The target is large ribosomal subunit protein mL53 from Schizosaccharomyces pombe.

Target sequence: MIFGYINKLSILNVNPFSKASQSAKLLLAVASKETSNSLYGLNLITSLASKDTNSKPSVEVVYKDGKKLTVDPTKMNIGRLTELIDDYSKTLKFKEMMQK

Starting nanobody, numbered sequentially along the chain: QVQLVESGGGLVQAGGSLRLSCAASGFPYSDYLMAWFRRAPGKEREFVAAISWSGRITFYTDSVKGRFTISRDHAKNTVSLQMNSLRPEDTAVYYCAAFRFADDSDELEQYWGQGTRVTVSA

All structures and effects on binding described here are computed predictions, not laboratory measurements.

The first design changes serine 54 to threonine in the binder's CDR2 loop and ranks slightly higher than the start. Ser54 hydrogen bonds to target Asp87. Thr54 keeps that bond, adds a backbone hydrogen bond and packs against the same aspartate, suggesting that its extra methyl group gives a closer fit. This becomes the working design.

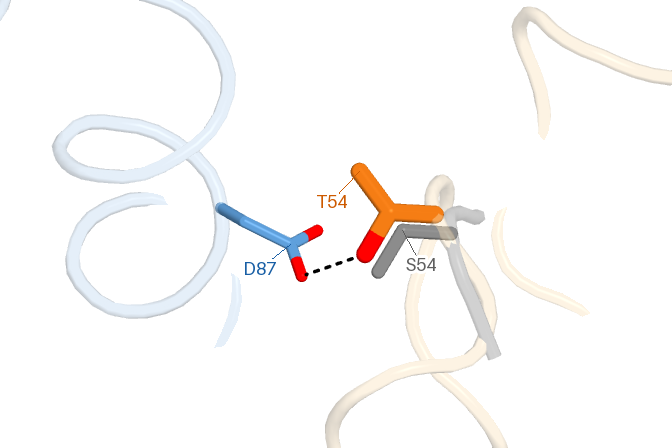
Serine 54 to threonine beside target Asp87, with the old side chain in gray, the new one in orange and the target in blue. Throughout, dashed lines are the polar contacts of just the one model drawn; some don't hold up in repeat predictions, and the text doesn't count them.

Changing arginine 56 to leucine and isoleucine 57 to threonine, both in CDR2, increases predicted affinity. Arg56 packs against target Leu84 but lies near the positive Arg80, whereas Leu56 only grazes target Leu84 and Asp87. Ile57 contacts target Asp87 and Tyr88, and Thr57 keeps just Tyr88. Relief of charge repulsion may outweigh the lost packing, although the two effects cannot be separated. Both edits are kept.

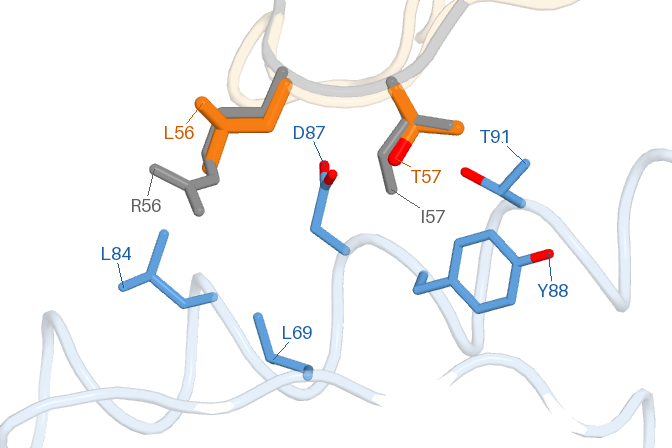
Arginine 56 to leucine and isoleucine 57 to threonine, near target Leu84, Asp87 and Tyr88.

Returning threonine 54 to serine gives a poorer predicted binder. Serine preserves the hydrogen bonding to target Asp87 but loses the packing against Glu83 and Asp87, while binder Trp53 gains contact with target Thr91. The value of threonine therefore seems to lie in its methyl group, and Thr54 stays.

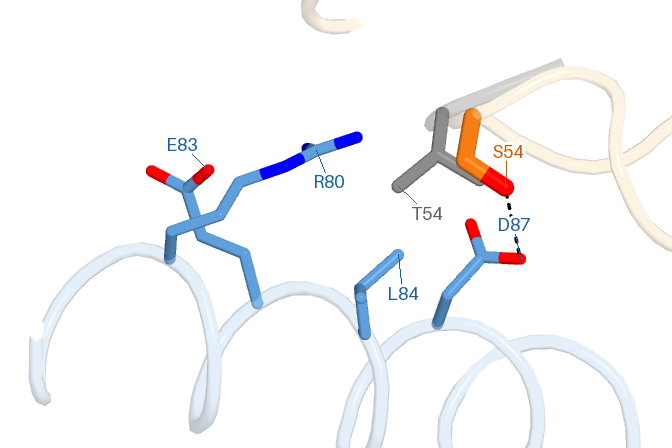
Threonine 54 to serine, with target Glu83 and Asp87.

The next design combines leucine 33 to isoleucine in CDR1, threonine 54 to serine, and glutamine 110 to tyrosine in CDR3. It ranks far lower. In the working design, Leu33 rests on target Phe94, Thr54 holds target Asp87, and Gln110 has no consistent partner. The edited binder cannot be placed reliably on the target, so contacts cannot explain the drop. None of the edits is kept.

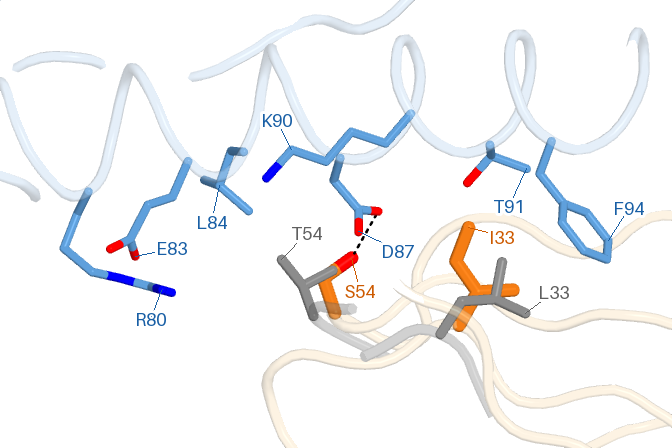
Leucine 33 to isoleucine and threonine 54 to serine, with target Asp87, Thr91 and Phe94.

With phenylalanine 99 to tryptophan and leucine 108 to methionine in CDR3, the nanobody is expected to be a weaker binder. Trp99 retains the contact with target Phe94 and also reaches Met98, while Met108 touches target Phe94 and Met97 as leucine does. These contacts offer no clear reason for the decline, and the pair is discarded.

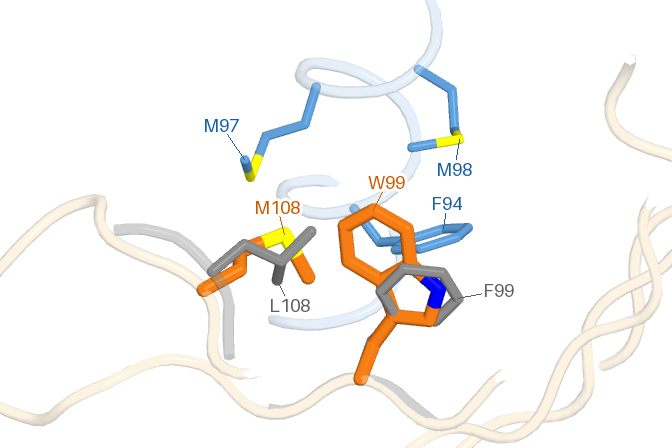
Phenylalanine 99 to tryptophan and leucine 108 to methionine, beside target Phe94, Met97 and Met98.

When threonine 54 to tyrosine, threonine 57 to serine and phenylalanine 99 to valine are combined, predicted affinity decreases sharply. Before the edits, Thr54 contacts target Glu83 and Asp87, Thr57 contacts target Tyr88, and Phe99 contacts target Phe94. Afterwards no dependable binding arrangement emerges. Resizing several interface side chains at once may spoil the fit, and the working design is unchanged.

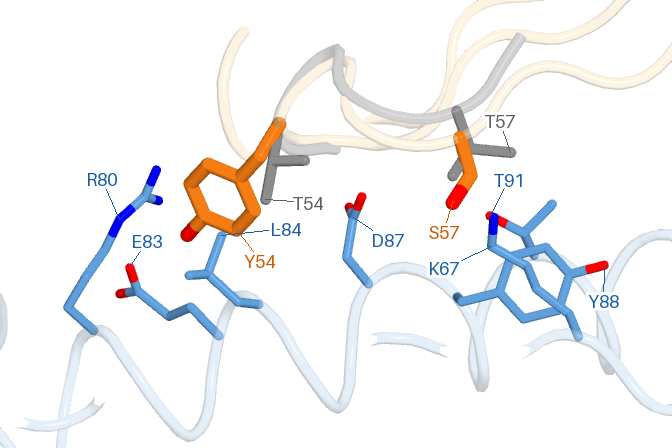
Threonine 54 to tyrosine and threonine 57 to serine, with target Glu83, Asp87 and Tyr88.

A design carrying only leucine 108 to isoleucine ranks lower. Leu108 lies against target Phe94 and Met97, but Ile108 reaches Met97 alone. Other contacts shift too: binder Phe101 leaves target Lys90, and binder Ala102 gains a backbone hydrogen bond to target Lys93. Isoleucine's different shape may suit this version of the loop less well, and Leu108 remains.

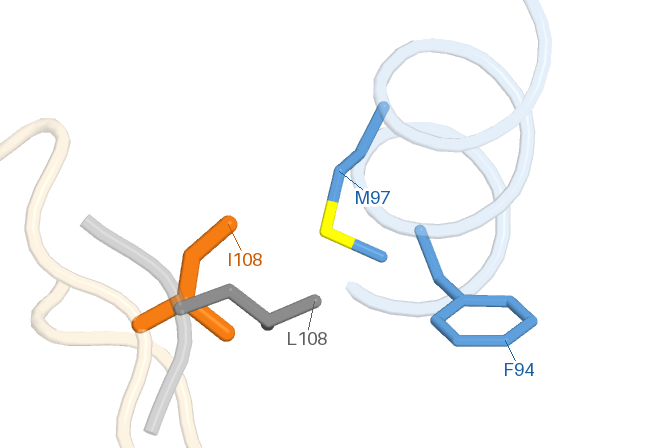
Leucine 108 to isoleucine, next to target Phe94 and Met97.

Editing phenylalanine 101 to glutamine in CDR3 makes a poorer predicted binder. The ring spans target Lys90, Lys93, Phe94 and Met97, whereas glutamine keeps only Lys93 and Met97. Binder Trp53 also loses its backbone hydrogen bond to target Asp87. A polar amide probably covers the nonpolar residues and the lysines' hydrocarbon stems less well than a ring does, and the edit is dropped.

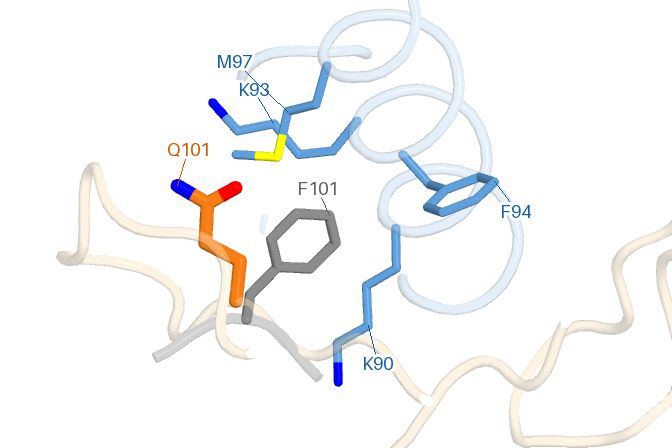
Phenylalanine 101 to glutamine, among target Lys90, Lys93, Phe94 and Met97.

On changing threonine 54 to lysine, predicted affinity decreases. Lys54 keeps the packing against target Glu83 and Asp87 and forms a salt bridge with Glu83. However, it brings a positive charge close to target Arg80 and retains only the backbone hydrogen bond to Asp87. These costs appear to exceed the benefit of the salt bridge, and the working design keeps threonine.

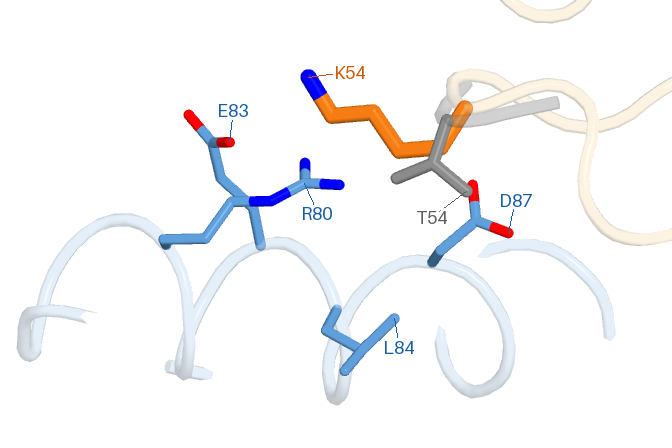
Threonine 54 to lysine, near target Arg80, Glu83 and Asp87.

The design with tryptophan 53 to glycine in CDR2 is expected to be a stronger binder. Gly53 gives up the packing against target Lys90 but keeps the backbone hydrogen bond to Asp87. Elsewhere, binder Leu33 gains target Thr91, and the binder's framework residues Phe37 and Phe47 gain target Phe94, which Leu108 loses. Removing the bulky ring may let the nanobody settle more closely along the helix. Gly53 joins the working design.

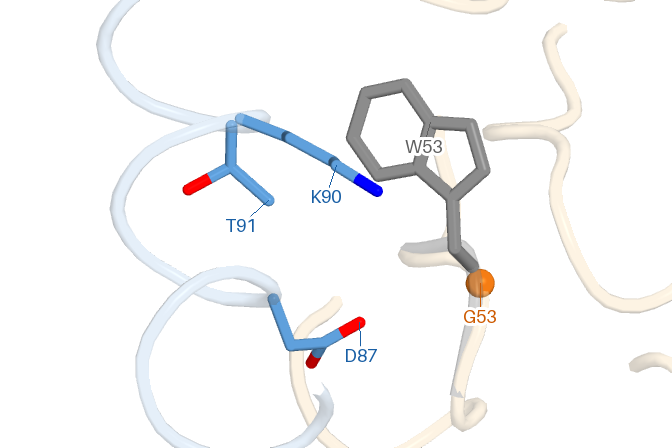
Tryptophan 53 to glycine, with target Asp87, Lys90 and Thr91.

Changing threonine 57 to valine yields a design that ranks lower. Both side chains pack against target Tyr88 and Thr91, so the contacts do not explain the difference. Because the two are nearly the same shape, a hydroxyl may suit these partly polar surroundings better than a methyl group. Thr57 is retained.

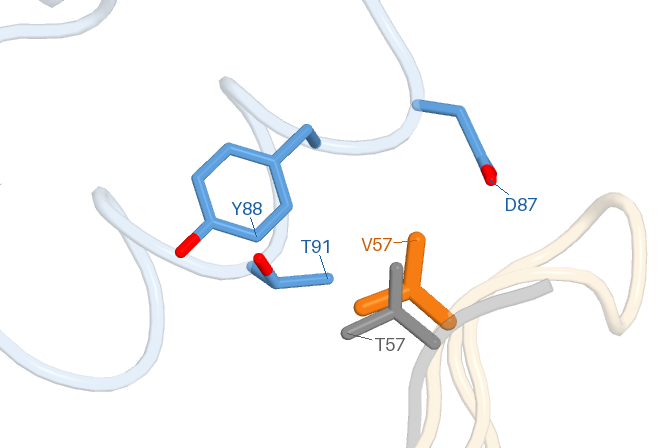
Threonine 57 to valine, beside target Tyr88 and Thr91.

Together, leucine 33 to tyrosine in CDR1 and alanine 50 to valine in CDR2 produce a far poorer predicted binder. Leu33 sits against target Thr91 and Phe94, and Ala50 just brushes Phe94. With both enlarged, the nanobody's position on the target becomes uncertain. Crowding around Phe94 is a plausible cause, and neither edit goes forward.

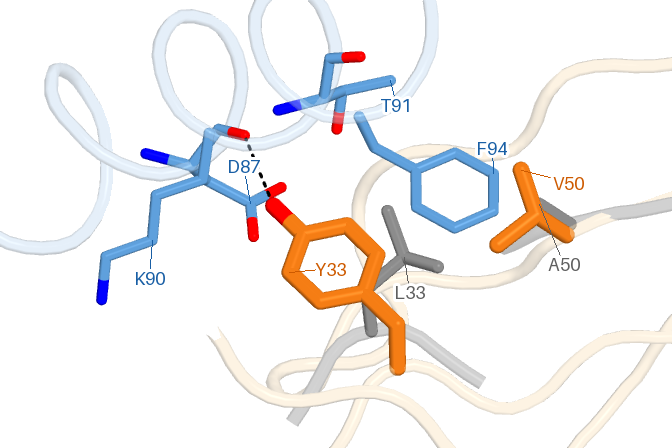
Leucine 33 to tyrosine and alanine 50 to valine, with target Thr91 and Phe94.

With threonine 54 to glutamate in CDR2, plus aspartate 103 to methionine and leucine 108 to tryptophan in CDR3, predicted affinity increases slightly. Glu54 forms a salt bridge with target Arg80 and packs against Leu84 and Asp87, although it lies near the negative Glu83 and keeps only the backbone hydrogen bond to Asp87. Asp103 hydrogen bonds to the backbone of target Met1 but sits near the like-charged Asp86, whereas Met103 makes no lasting contact. Trp108 extends leucine's contact with target Met97 to Lys93 and Phe94, while binder Phe101 loses Phe94. Better charge matching may contribute, but no single edit can be credited. All three enter the working design.

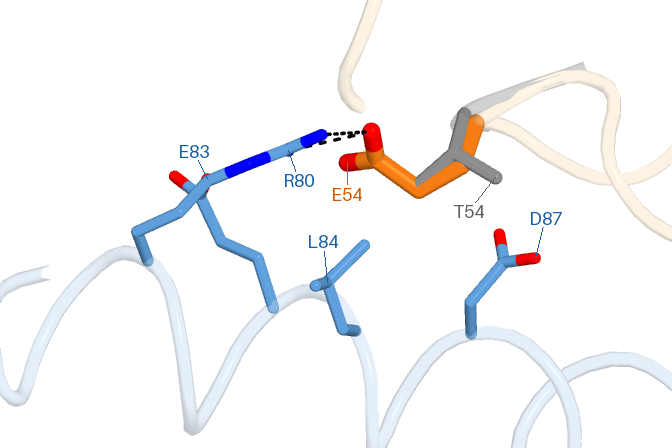
Threonine 54 to glutamate, among target Arg80, Glu83, Leu84 and Asp87.

A design pairing leucine 56 to tyrosine with tryptophan 108 to isoleucine is expected to be a weaker binder. Tyr56 packs against target Leu84, which leucine only skims, while Ile108 keeps target Met97 but loses Lys93 and Phe94. Binder Phe101 regains target Lys90 and Phe94, and binder Phe37 loses target Met98. Either edit could be responsible, and both are set aside.

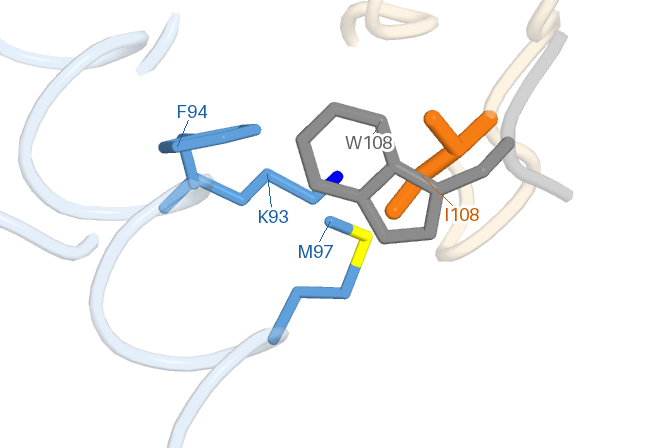
Tryptophan 108 to isoleucine, near target Lys93, Phe94 and Met97.

Changing tryptophan 108 to valine leaves predicted affinity about the same. Valine also keeps only target Met97, but binder Phe101 picks up target Lys90 and Phe94, and binder Ala102 forms a backbone hydrogen bond to target Lys93. The loop may compensate for the missing ring, which suggests that bulk at position 108 is not essential. The working design keeps Trp108.

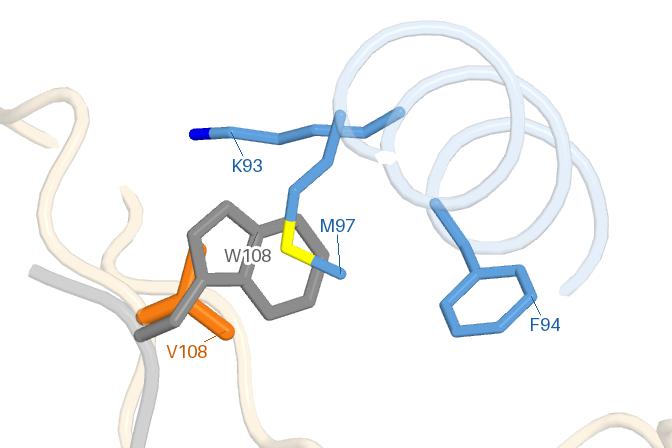
Tryptophan 108 to valine, with target Lys93, Phe94 and Met97.

Combining glutamate 54 to tyrosine with phenylalanine 99 to tryptophan gives a design that ranks far lower. Tyr54 replaces the salt bridge to target Arg80 with hydrogen bonds and packing at Arg80 and Glu83. Trp99 touches target Phe94 and Met97 as phenylalanine does. Binder Leu33 loses target Thr91 and binder Phe37 loses target Phe94, so the larger side chains may disturb how the nanobody sits. The pair is rejected.

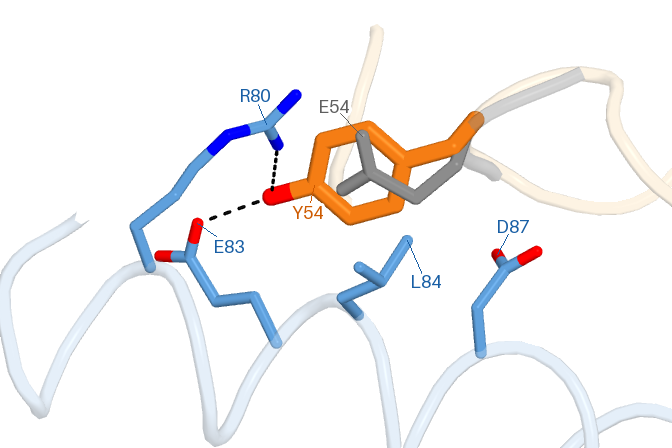
Glutamate 54 to tyrosine, beside target Arg80, Glu83 and Asp87.

Editing threonine 57 to phenylalanine decreases predicted affinity. The ring keeps target Tyr88 and reaches Lys67 and Asp87, but gives up Thr91. Binder Leu33, Phe37 and Glu54 also lose target Thr91, Met98 and Leu84, respectively. Extra bulk here seems to cost contacts across the interface, and threonine stays.

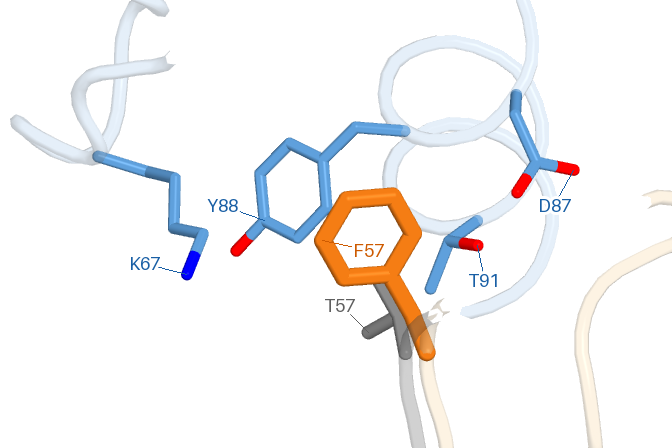
Threonine 57 to phenylalanine, among target Lys67, Asp87, Tyr88 and Thr91.

The best design overall differs from the start in carrying Gly53, Glu54, Leu56, Thr57, Met103 and Trp108. It ranks far higher than the starting nanobody, and its interface is predicted with moderate confidence.

Final sequence: QVQLVESGGGLVQAGGSLRLSCAASGFPYSDYLMAWFRRAPGKEREFVAAISGEGLTTFYTDSVKGRFTISRDHAKNTVSLQMNSLRPEDTAVYYCAAFRFAMDSDEWEQYWGQGTRVTVSA

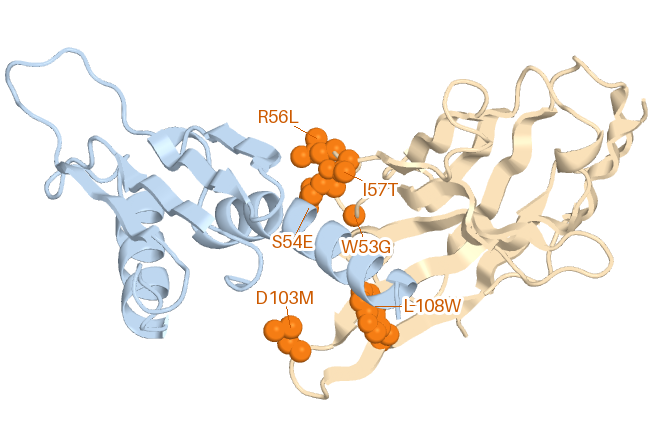
The whole final complex, with the target in pale blue, the binder in pale orange and the side chains that differ from the start as orange spheres.

The predictions favor a binder that matches both parts of the target's helical surface from Arg80 to Met98. At the charged end, binder Ser52, Gly53 and Glu54 hydrogen bond to target Asp87. Glycine is preferred to tryptophan at position 53, and threonine to serine or lysine at 54, where glutamate is also compatible as part of a combined edit. Neutral Leu56 is favored together with Thr57, whose small polar side chain fares better against target Tyr88 and Thr91 than valine or phenylalanine.

At the other end, the predictions favor hydrophobic side chains around target Phe94, Met97, Met98 and the stem of Lys93. Binder Leu33, Phe37, Phe47, Phe59, Phe99, Phe101 and Trp108 supply them, although valine serves about as well at 108. The features to avoid are positive charge near target Arg80, a polar replacement such as glutamine for binder Phe101, and a large ring at 57. Tyrosine at 54, tryptophan at 99 and added bulk at 33 and 50 also accompany lower predicted affinity, though each appears only in combination with other edits.